Minibinder variants against a bacterial macro domain protein

The target is a bacterial protein containing a macro domain. Its binding site consists of an exposed β-strand edge, a neighbouring helix with a largely hydrophobic face, and the loops and helical turns around them.

Target sequence: MGGVSNDNVELVEIAICTDPWETVEVDAFVCPTNSEGRLSEYPGSKIRKLAGIDVETPVAQHAPIAVGAAVVTPAGNMRAKHLVHVPNTEAPGGKVQVEDVLRATAAALVACQVKGFGSVAIPLMGAFENGIPAEEAARAIHGEIRAFRATQPLRVLLLAKDMDELEVFEMAIETAT

Starting minibinder, 73 residues: GSHTVVILRKKKDGTPNIVEIKDDEITDEVALKILEELYEDDPEEREEFIEEYGATVEGLENHFVYVIDDDDN

Co-folded model of the target and the binder:
């Protein structure tokens, strides 16, 4: 069978993580936000509760923050080393589009590459306040990770808070290729 | 204080062009130079970008991956 390419060793390893977020040890924990840099809505509000209110201050100083931008900050009281804040909408209270989730995921991955991070945790984002269906968000996140042309090893943990999120991430991975 | 900003454009072959600069040095006067670096492989696409969006800070922020590193203590 000529023409079967020997798949290169993938630099990006993807796993689903069901651990409590406060126990997750990664270089970067992705933190969905709004364009004002506020962590007022889930999953950002859970991250603010775990990390402490002070992590929000440096993000807000860079507002307005466009979709496709990323702000890297300390992680406060979380075990992750850094937070990577990514807006999911162009305007507060705006409707999430699939493109916003794609761009937010890409921004997080680029932030990891430029910072030299070897591991990143990504919650299911874009599926909550004014969000898109969870299945669509999971496919967008996973698809962007698969399309990412990493230049160094990166371990990606997809954070599933419950069995419903586990199922949507599993389906996204199973149906991608 | 100033922060490091990284601006990334994905080229047609999938590889990145990256410009790293301090945010207090990013102005509309500098934006053309940043775009020249981002589009070094495709000057025609650069000119199309400039024609549609201009060579401005806003254009850079809205059309490329834009990373602000506020943890560079």
């Amino acid at each position: 069978m000529g023409g079967v390419s020997n798949d290169n060793v993938e630099l990006v390893e993807i796993a689903i993580c069901t651990d409590p977020w406060e126990t997750v040890e990664v270089d970067a924990f992705v933190c969905p936000t709004n364009s004002e840099g506020r962590l007022s809505e889930y999953p950002g509000s859970k991250i603010r509760k775990l990390a402490g209110i002070d992590v929000e201050t440096p993000v807000a100083q860079h507002a307005p923050i466009a979709v496709g931008a990323a702000v890297v900050t300390p992680a406060g009281n979380m075990r992750a080393k850094h937070l990577v804040h990514v807006p999911n909408t162009e305007a507060p209270g705006g409707k999430v589009q699939v493109e916003d989730v794609l761009r937010a995921t890409a921004a997080a991955l680029v932030a990891c590459q430029v910072k030299g991070f070897g591991s990143v945790a990504i919650p299911l984002m874009g599926a909550f306040e004014n969000g898109i269906p969870a299945e669509e968000a999971a496919r967008a996140i996973h698809g962007e990770i698969r399309a990412f042309r990493a230049t160094q090893p990166l371990r990606v943990l997809l954070l599933a808070k419950d069995m419903d999120e586990l199922e949507v991430f599993e389906m996204a991975i199973e149906t991608a290729t | 204080g100033s922060h490091t900003v990284v601006i990334l454009r994905k080229k047609k072959d999938g590889t990145p062009n990256i410009v790293e600069i301090k945010d207090d040095e990013i102005t509309d006067e500098v934006a053309l130079k940043i775009l020249e670096e981002l589009y070094e492989d495709d000057p025609e696409e650069r000119e199309e970008f400039i024609e549609e969006y201009g060579a401005t800070v806003e254009g850079l922020e809205n059309h490329f991956v834009y990373v602000i590193d506020d943890d560079d203590n």

All structures and all changes in binding described here are computed, and none has been checked by experiment. Mutations always refer to the binder, and each design is built from and compared with the running best.

1. V65L/D70A. In the starting binder, Val65 on the third strand rests against target Ala107 and Val110, while Asp70 hydrogen-bonds to target His62 and the Val72 backbone. Predicted affinity rises sharply, and this becomes the running best. Leu65 additionally reaches target Gly68 and Ala106, and the new alanine keeps only the backbone bond. Leucine may fill the hydrophobic patch more completely, though neither mutation is tried alone.

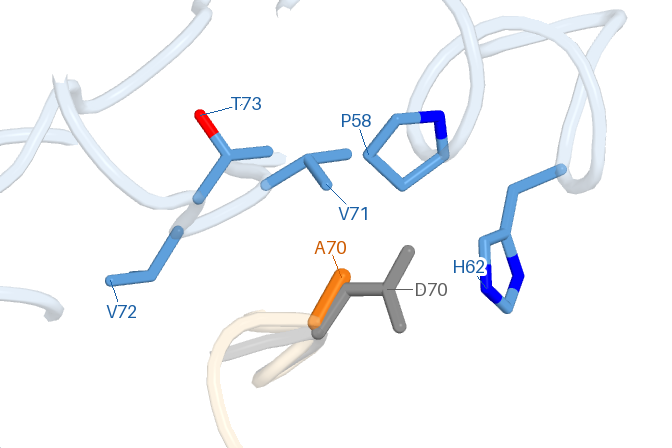
D70A, with the old side chain in gray, the new one in orange, and target residues including His62 and Val72 in blue. Only one of the repeated predictions is pictured each time, with dashes for its possible hydrogen bonds; only those that persist from model to model count as bonds in the text.

2. K10L/E61R. Binder Lys10 has no stable contact with the target, and Glu61 only grazes target Ala66. Computed binding goes up, so both mutations are carried forward. Leu10 also lacks a steady partner, but Arg61 hydrogen-bonds to the backbone of target His62 and Pro64. Arginine can donate to backbone carbonyls where glutamate cannot, which may contribute to the pair's gain.

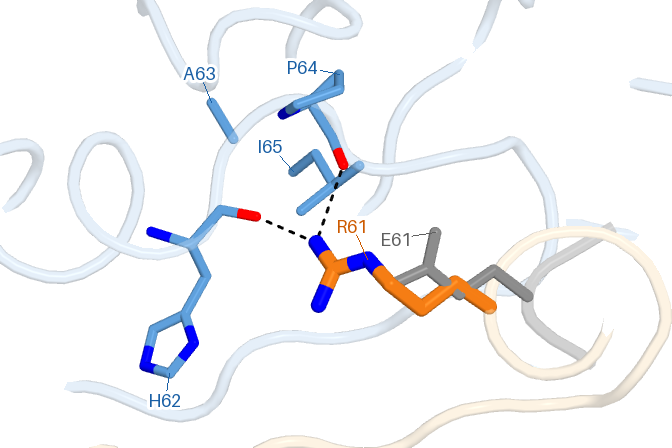
E61R beside target residues His62 to Ile65.

3. N62F/L65S. Binder Asn62 brushes target Ala66, and Leu65 lies against target Gly68, Ala107 and Val110. Predicted affinity falls, and the running best stands. Phe62 settles onto target Ala66, but Ser65 hardly reaches the patch, and binder Tyr66 loses its backbone bond to target Gly68. A small polar side chain probably leaves this hydrophobic surface poorly covered, although Phe62 may share the blame.

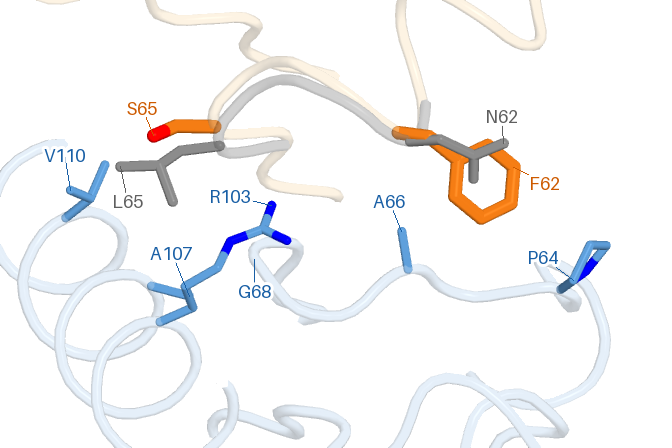
L65S and N62F with target Ala66, Gly68, Ala107 and Val110.

4. D71Q. Binder Asp71, in the tail after the third strand, pairs with the backbone of target Val72, touches Thr73 and Pro74, and hydrogen-bonds to His82. Computed binding is essentially unchanged, and the mutation is not kept. Gln71 trades the backbone bond for packing against Val72 but still bonds to His82, suggesting that a neutral polar group can stand in for the charge.

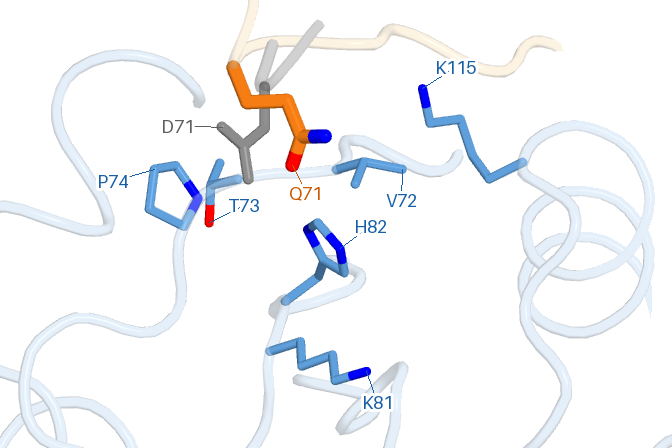
D71Q near target Val72, Thr73, Pro74 and His82.

5. Y66W. Binder Tyr66 pairs through its backbone with target Gly68 and Ala70 and lies over Ala69. With tryptophan, predicted affinity rises, giving a new running best. Trp66 has the same partners, while binder Arg61 loses its bonds to the target backbone. The larger ring may cover the strand better, but the contacts alone do not explain the gain.

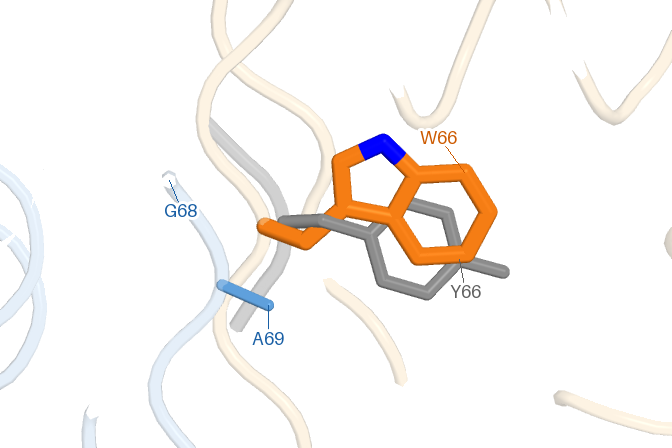
Y66W with target Gly68 and Ala69.

6. D23E/W66Y. Binder Asp23, in a loop, leans on target His62, and Trp66 lies along target Gly68 to Ala70. Computed binding goes down, so neither mutation is kept. Glu23 hydrogen-bonds to target His62 and Arg61 regains its backbone bonds, but binder His3 loses its bond to His62 and binder Val67 leaves target Val110 and Val114. The drop is consistent with undoing design 5, though Glu23 may also contribute.

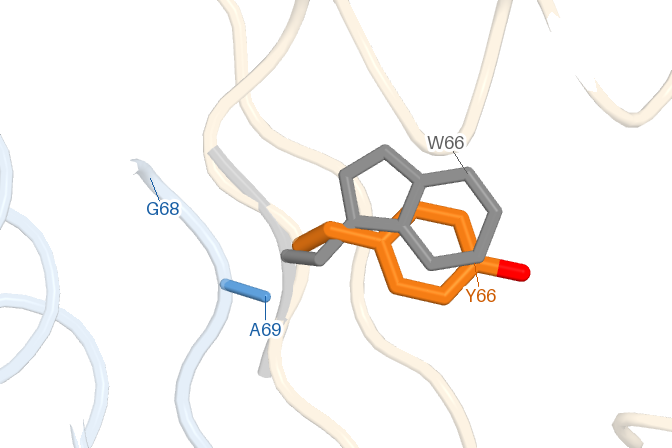
W66Y with target Gly68 and Ala69.

7. V6Y/F64M. Val6, on the binder's first strand, touches target Val114, and the backbone of loop residue Phe64 hydrogen-bonds to target Arg103. Predicted affinity holds about level, and the running best stays. Tyr6 keeps the Val114 contact, whereas Met64 only skims target Gly68 and Arg103. Both positions appear to tolerate a change of shape.

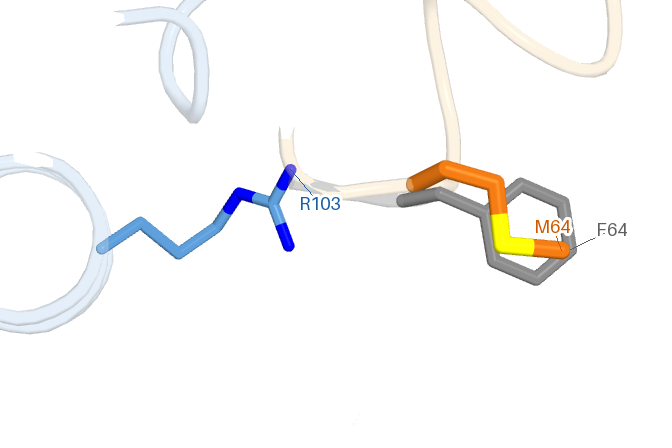
F64M next to target Arg103.

8. H3N/R61V/F64W/W66V. Binder His3 touches target Gln61 and hydrogen-bonds to His62, and Arg61 grazes the target loop around Ala66. Binder Phe64 bonds to target Arg103, and Trp66 pairs with the target strand. Computed binding goes down steeply, and the design is dropped. The binder cannot be placed reliably, so its new contacts are unknown. Losing the aromatic ring at binder position 66 is one possible cause among several.

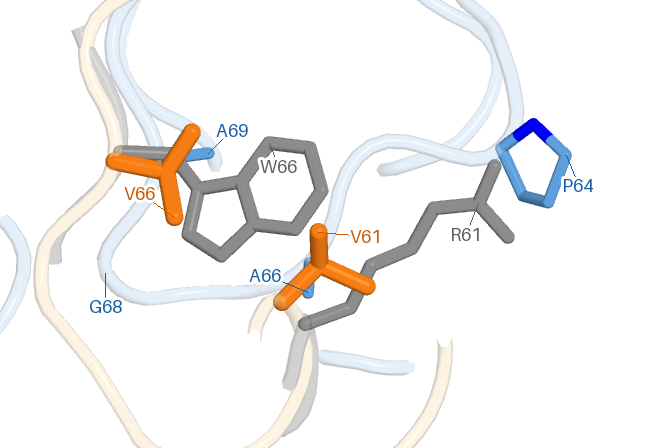
W66V and R61V with target Pro64, Ala66, Gly68 and Ala69.

9. V6Y/D72E. Binder Val6 sits against target Val114, while Asp72 in the tail has no lasting target contact. There is little change in predicted affinity, and the pair is not adopted. Tyr6 again meets Val114 and Glu72 remains free. As in design 7, the larger side chain seems to do the same job as valine.

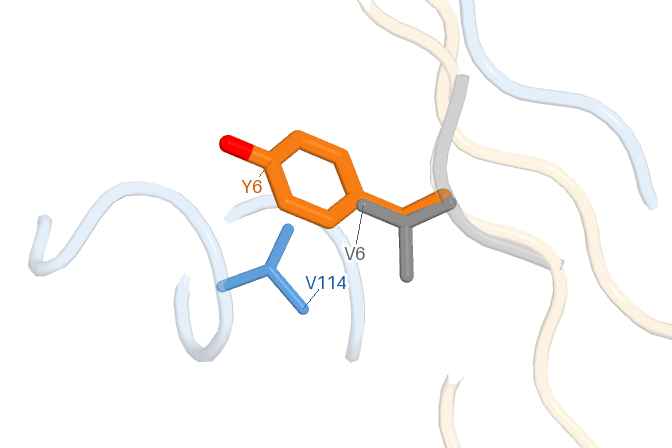
V6Y beside target Val114.

10. L8R/D23N/A70T/D71S. Binder Leu8 contacts target Val110, and Asp23 contacts target His62. Binder Ala70 and Asp71 pair with the backbone of target Val72, with Asp71 also reaching Thr73, Pro74 and His82. Predicted affinity falls a long way, leaving the running best in place. Thr70 adds contact with target Pro58 and a further bond to Val72, but Ser71 loses Pro74 and His82, and Asn23 draws back from His62. Arg8 still lies against Val110. A charge on that hydrophobic surface and the shortened side chain at 71 are both plausible costs.

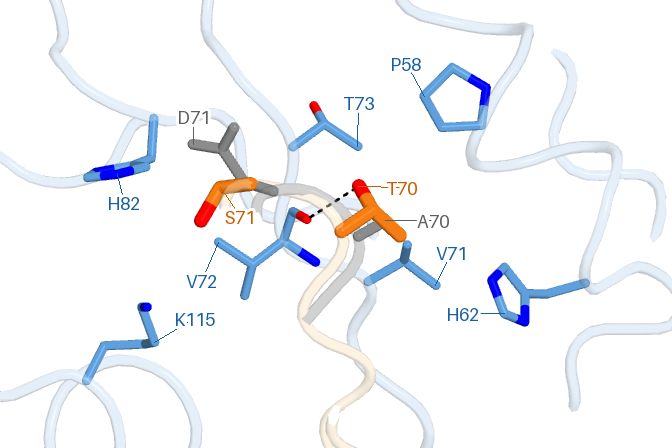
A70T and D71S among target Pro58, Val72, Thr73 and His82.

11. N62D/W66R/I68Y/D69Y. Binder Asn62 makes only glancing contacts, while Trp66 and Ile68 pair with the target strand. Ile68 also nestles against target His62 and Val71, and binder Asp69 forms a salt bridge with target Lys115. Computed binding goes down by a wide margin, and the design is set aside. No dependable model of the complex emerges. Tyrosine may be too bulky at 68 and cannot form the salt bridge at 69, but the individual effects are not separable.

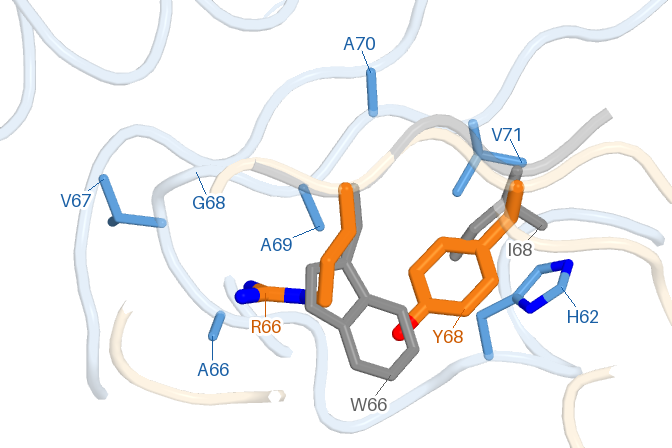
I68Y and W66R with target His62 and Ala66 to Val71.

12. V6Y/L8A/F64M/W66Y. Binder Val6 and Leu8 touch target Val114 and Val110 respectively, Phe64 bonds to target Arg103, and Trp66 covers target Ala69. Predicted affinity rises, and the whole set enters the running best. The mutated positions keep their partners, except that Tyr66 no longer covers Ala69. Elsewhere, binder Leu10 and Pro16 now meet target Phe148, and Gly14 pairs with the backbone of target Arg149. The smaller Ala8 may let the binder's first two strands approach this loop, but no design isolates it, so the gain belongs to the combination.

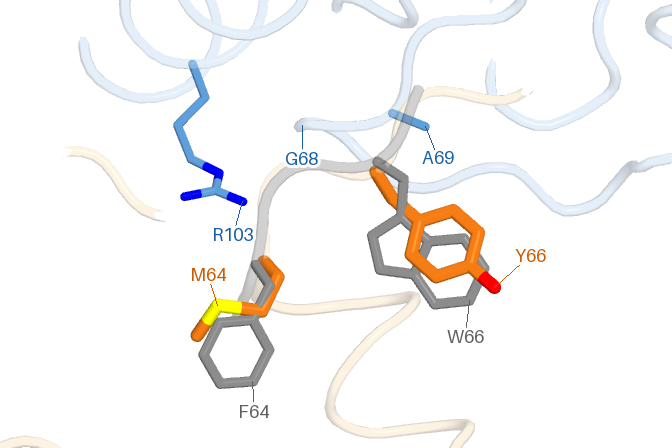
W66Y and F64M with target Gly68, Ala69 and Arg103.

13. Y6F. Binder Tyr6 rests on target Val114. Computed binding stays about the same, and tyrosine is retained. Phe6 makes the same contact, so the hydroxyl probably adds little against this nonpolar partner.

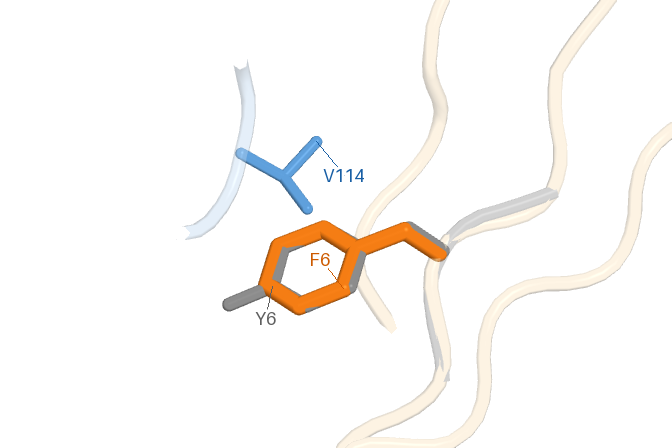
Y6F beside target Val114.

14. D13R/A70W. Binder Asp13, in a loop, lies against target Arg149, and binder Ala70 pairs with the backbone of target Val72. Predicted affinity falls, and both mutations are discarded. Trp70 gains contact with target Pro58 and His62, but Arg13 scarcely reaches Arg149, and binder Leu10 and Gly14 lose their hold on that target loop. Repulsion between the arginines could explain this, although the bulk of Trp70 may matter too.

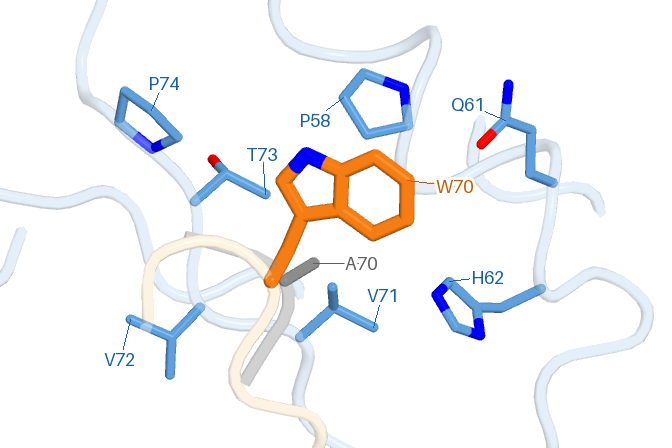
A70W near target Pro58, His62 and Val72.

15. I18V/R61W/M64Y/D71L. Binder Ile18, on the second strand, touches target Val114. Arg61 bonds to the backbone of target His62 and Pro64, Met64 to target Arg103, and Asp71 to target Val72 and His82. Computed binding goes down sharply, and the running best is unchanged. Val18 and Tyr64 keep their partners, but Trp61 merely brushes target Ala66, and Leu71 stays in contact without hydrogen bonds. Replacing polar bonding groups with hydrophobic ones at 61 and 71 is a likely, though unisolated, cause.

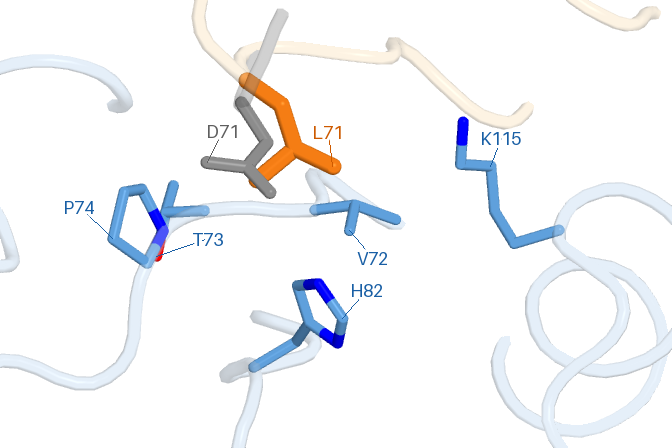
D71L with target Val72, Thr73, Pro74 and His82.

The best design overall is design 12, whose predicted affinity is far above that of the start and whose interface is modelled with confidence. It carries V6Y/L8A/K10L/E61R/F64M/V65L/D70A.

Final sequence: GSHTVYIARLKKDGTPNIVEIKDDEITDEVALKILEELYEDDPEEREEFIEEYGATVEGLRNHMLYVIDADDN

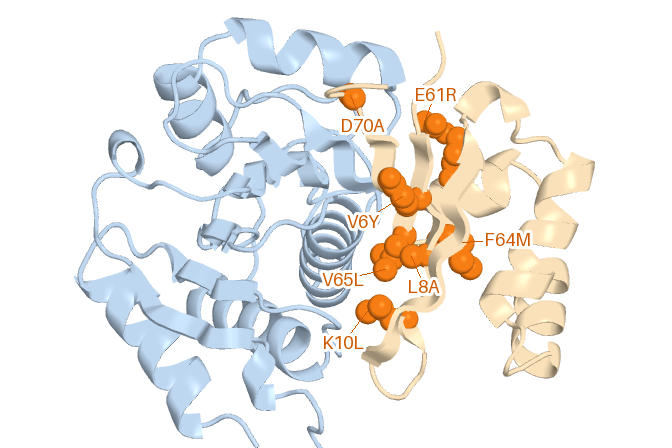
The whole final complex, with the target in pale blue, the binder in pale orange and the side chains that differ from the start as orange spheres.

The predictions favor a binder whose residues 66 to 71 pair backbone to backbone with target Gly68, Ala70 and Val72. Hydrophobic binder side chains flank this pairing: Leu65 and Val67 against the target helix, and Ile68 against target His62 and Val71. Position 66 suits an aromatic residue, with tryptophan ahead as a single change, although the best design has tyrosine. On the binder's first two strands, the favored combination has a small Ala8 at target Val110, with Leu10 and Pro16 on target Phe148. Binder positions 6 and 64 are more tolerant.

Around this core, the predictions favor polar contacts: binder Arg61 to the target backbone, Asp69 to target Lys115, and aspartate or glutamine at 71 to target His82. The changes to avoid, each seen only alongside other mutations, are serine at 65, valine or arginine at 66, arginine at 8 or 13, large aromatics at 68 to 70, hydrophobic residues at 61, and side chains at 71 that give up the bond to His82.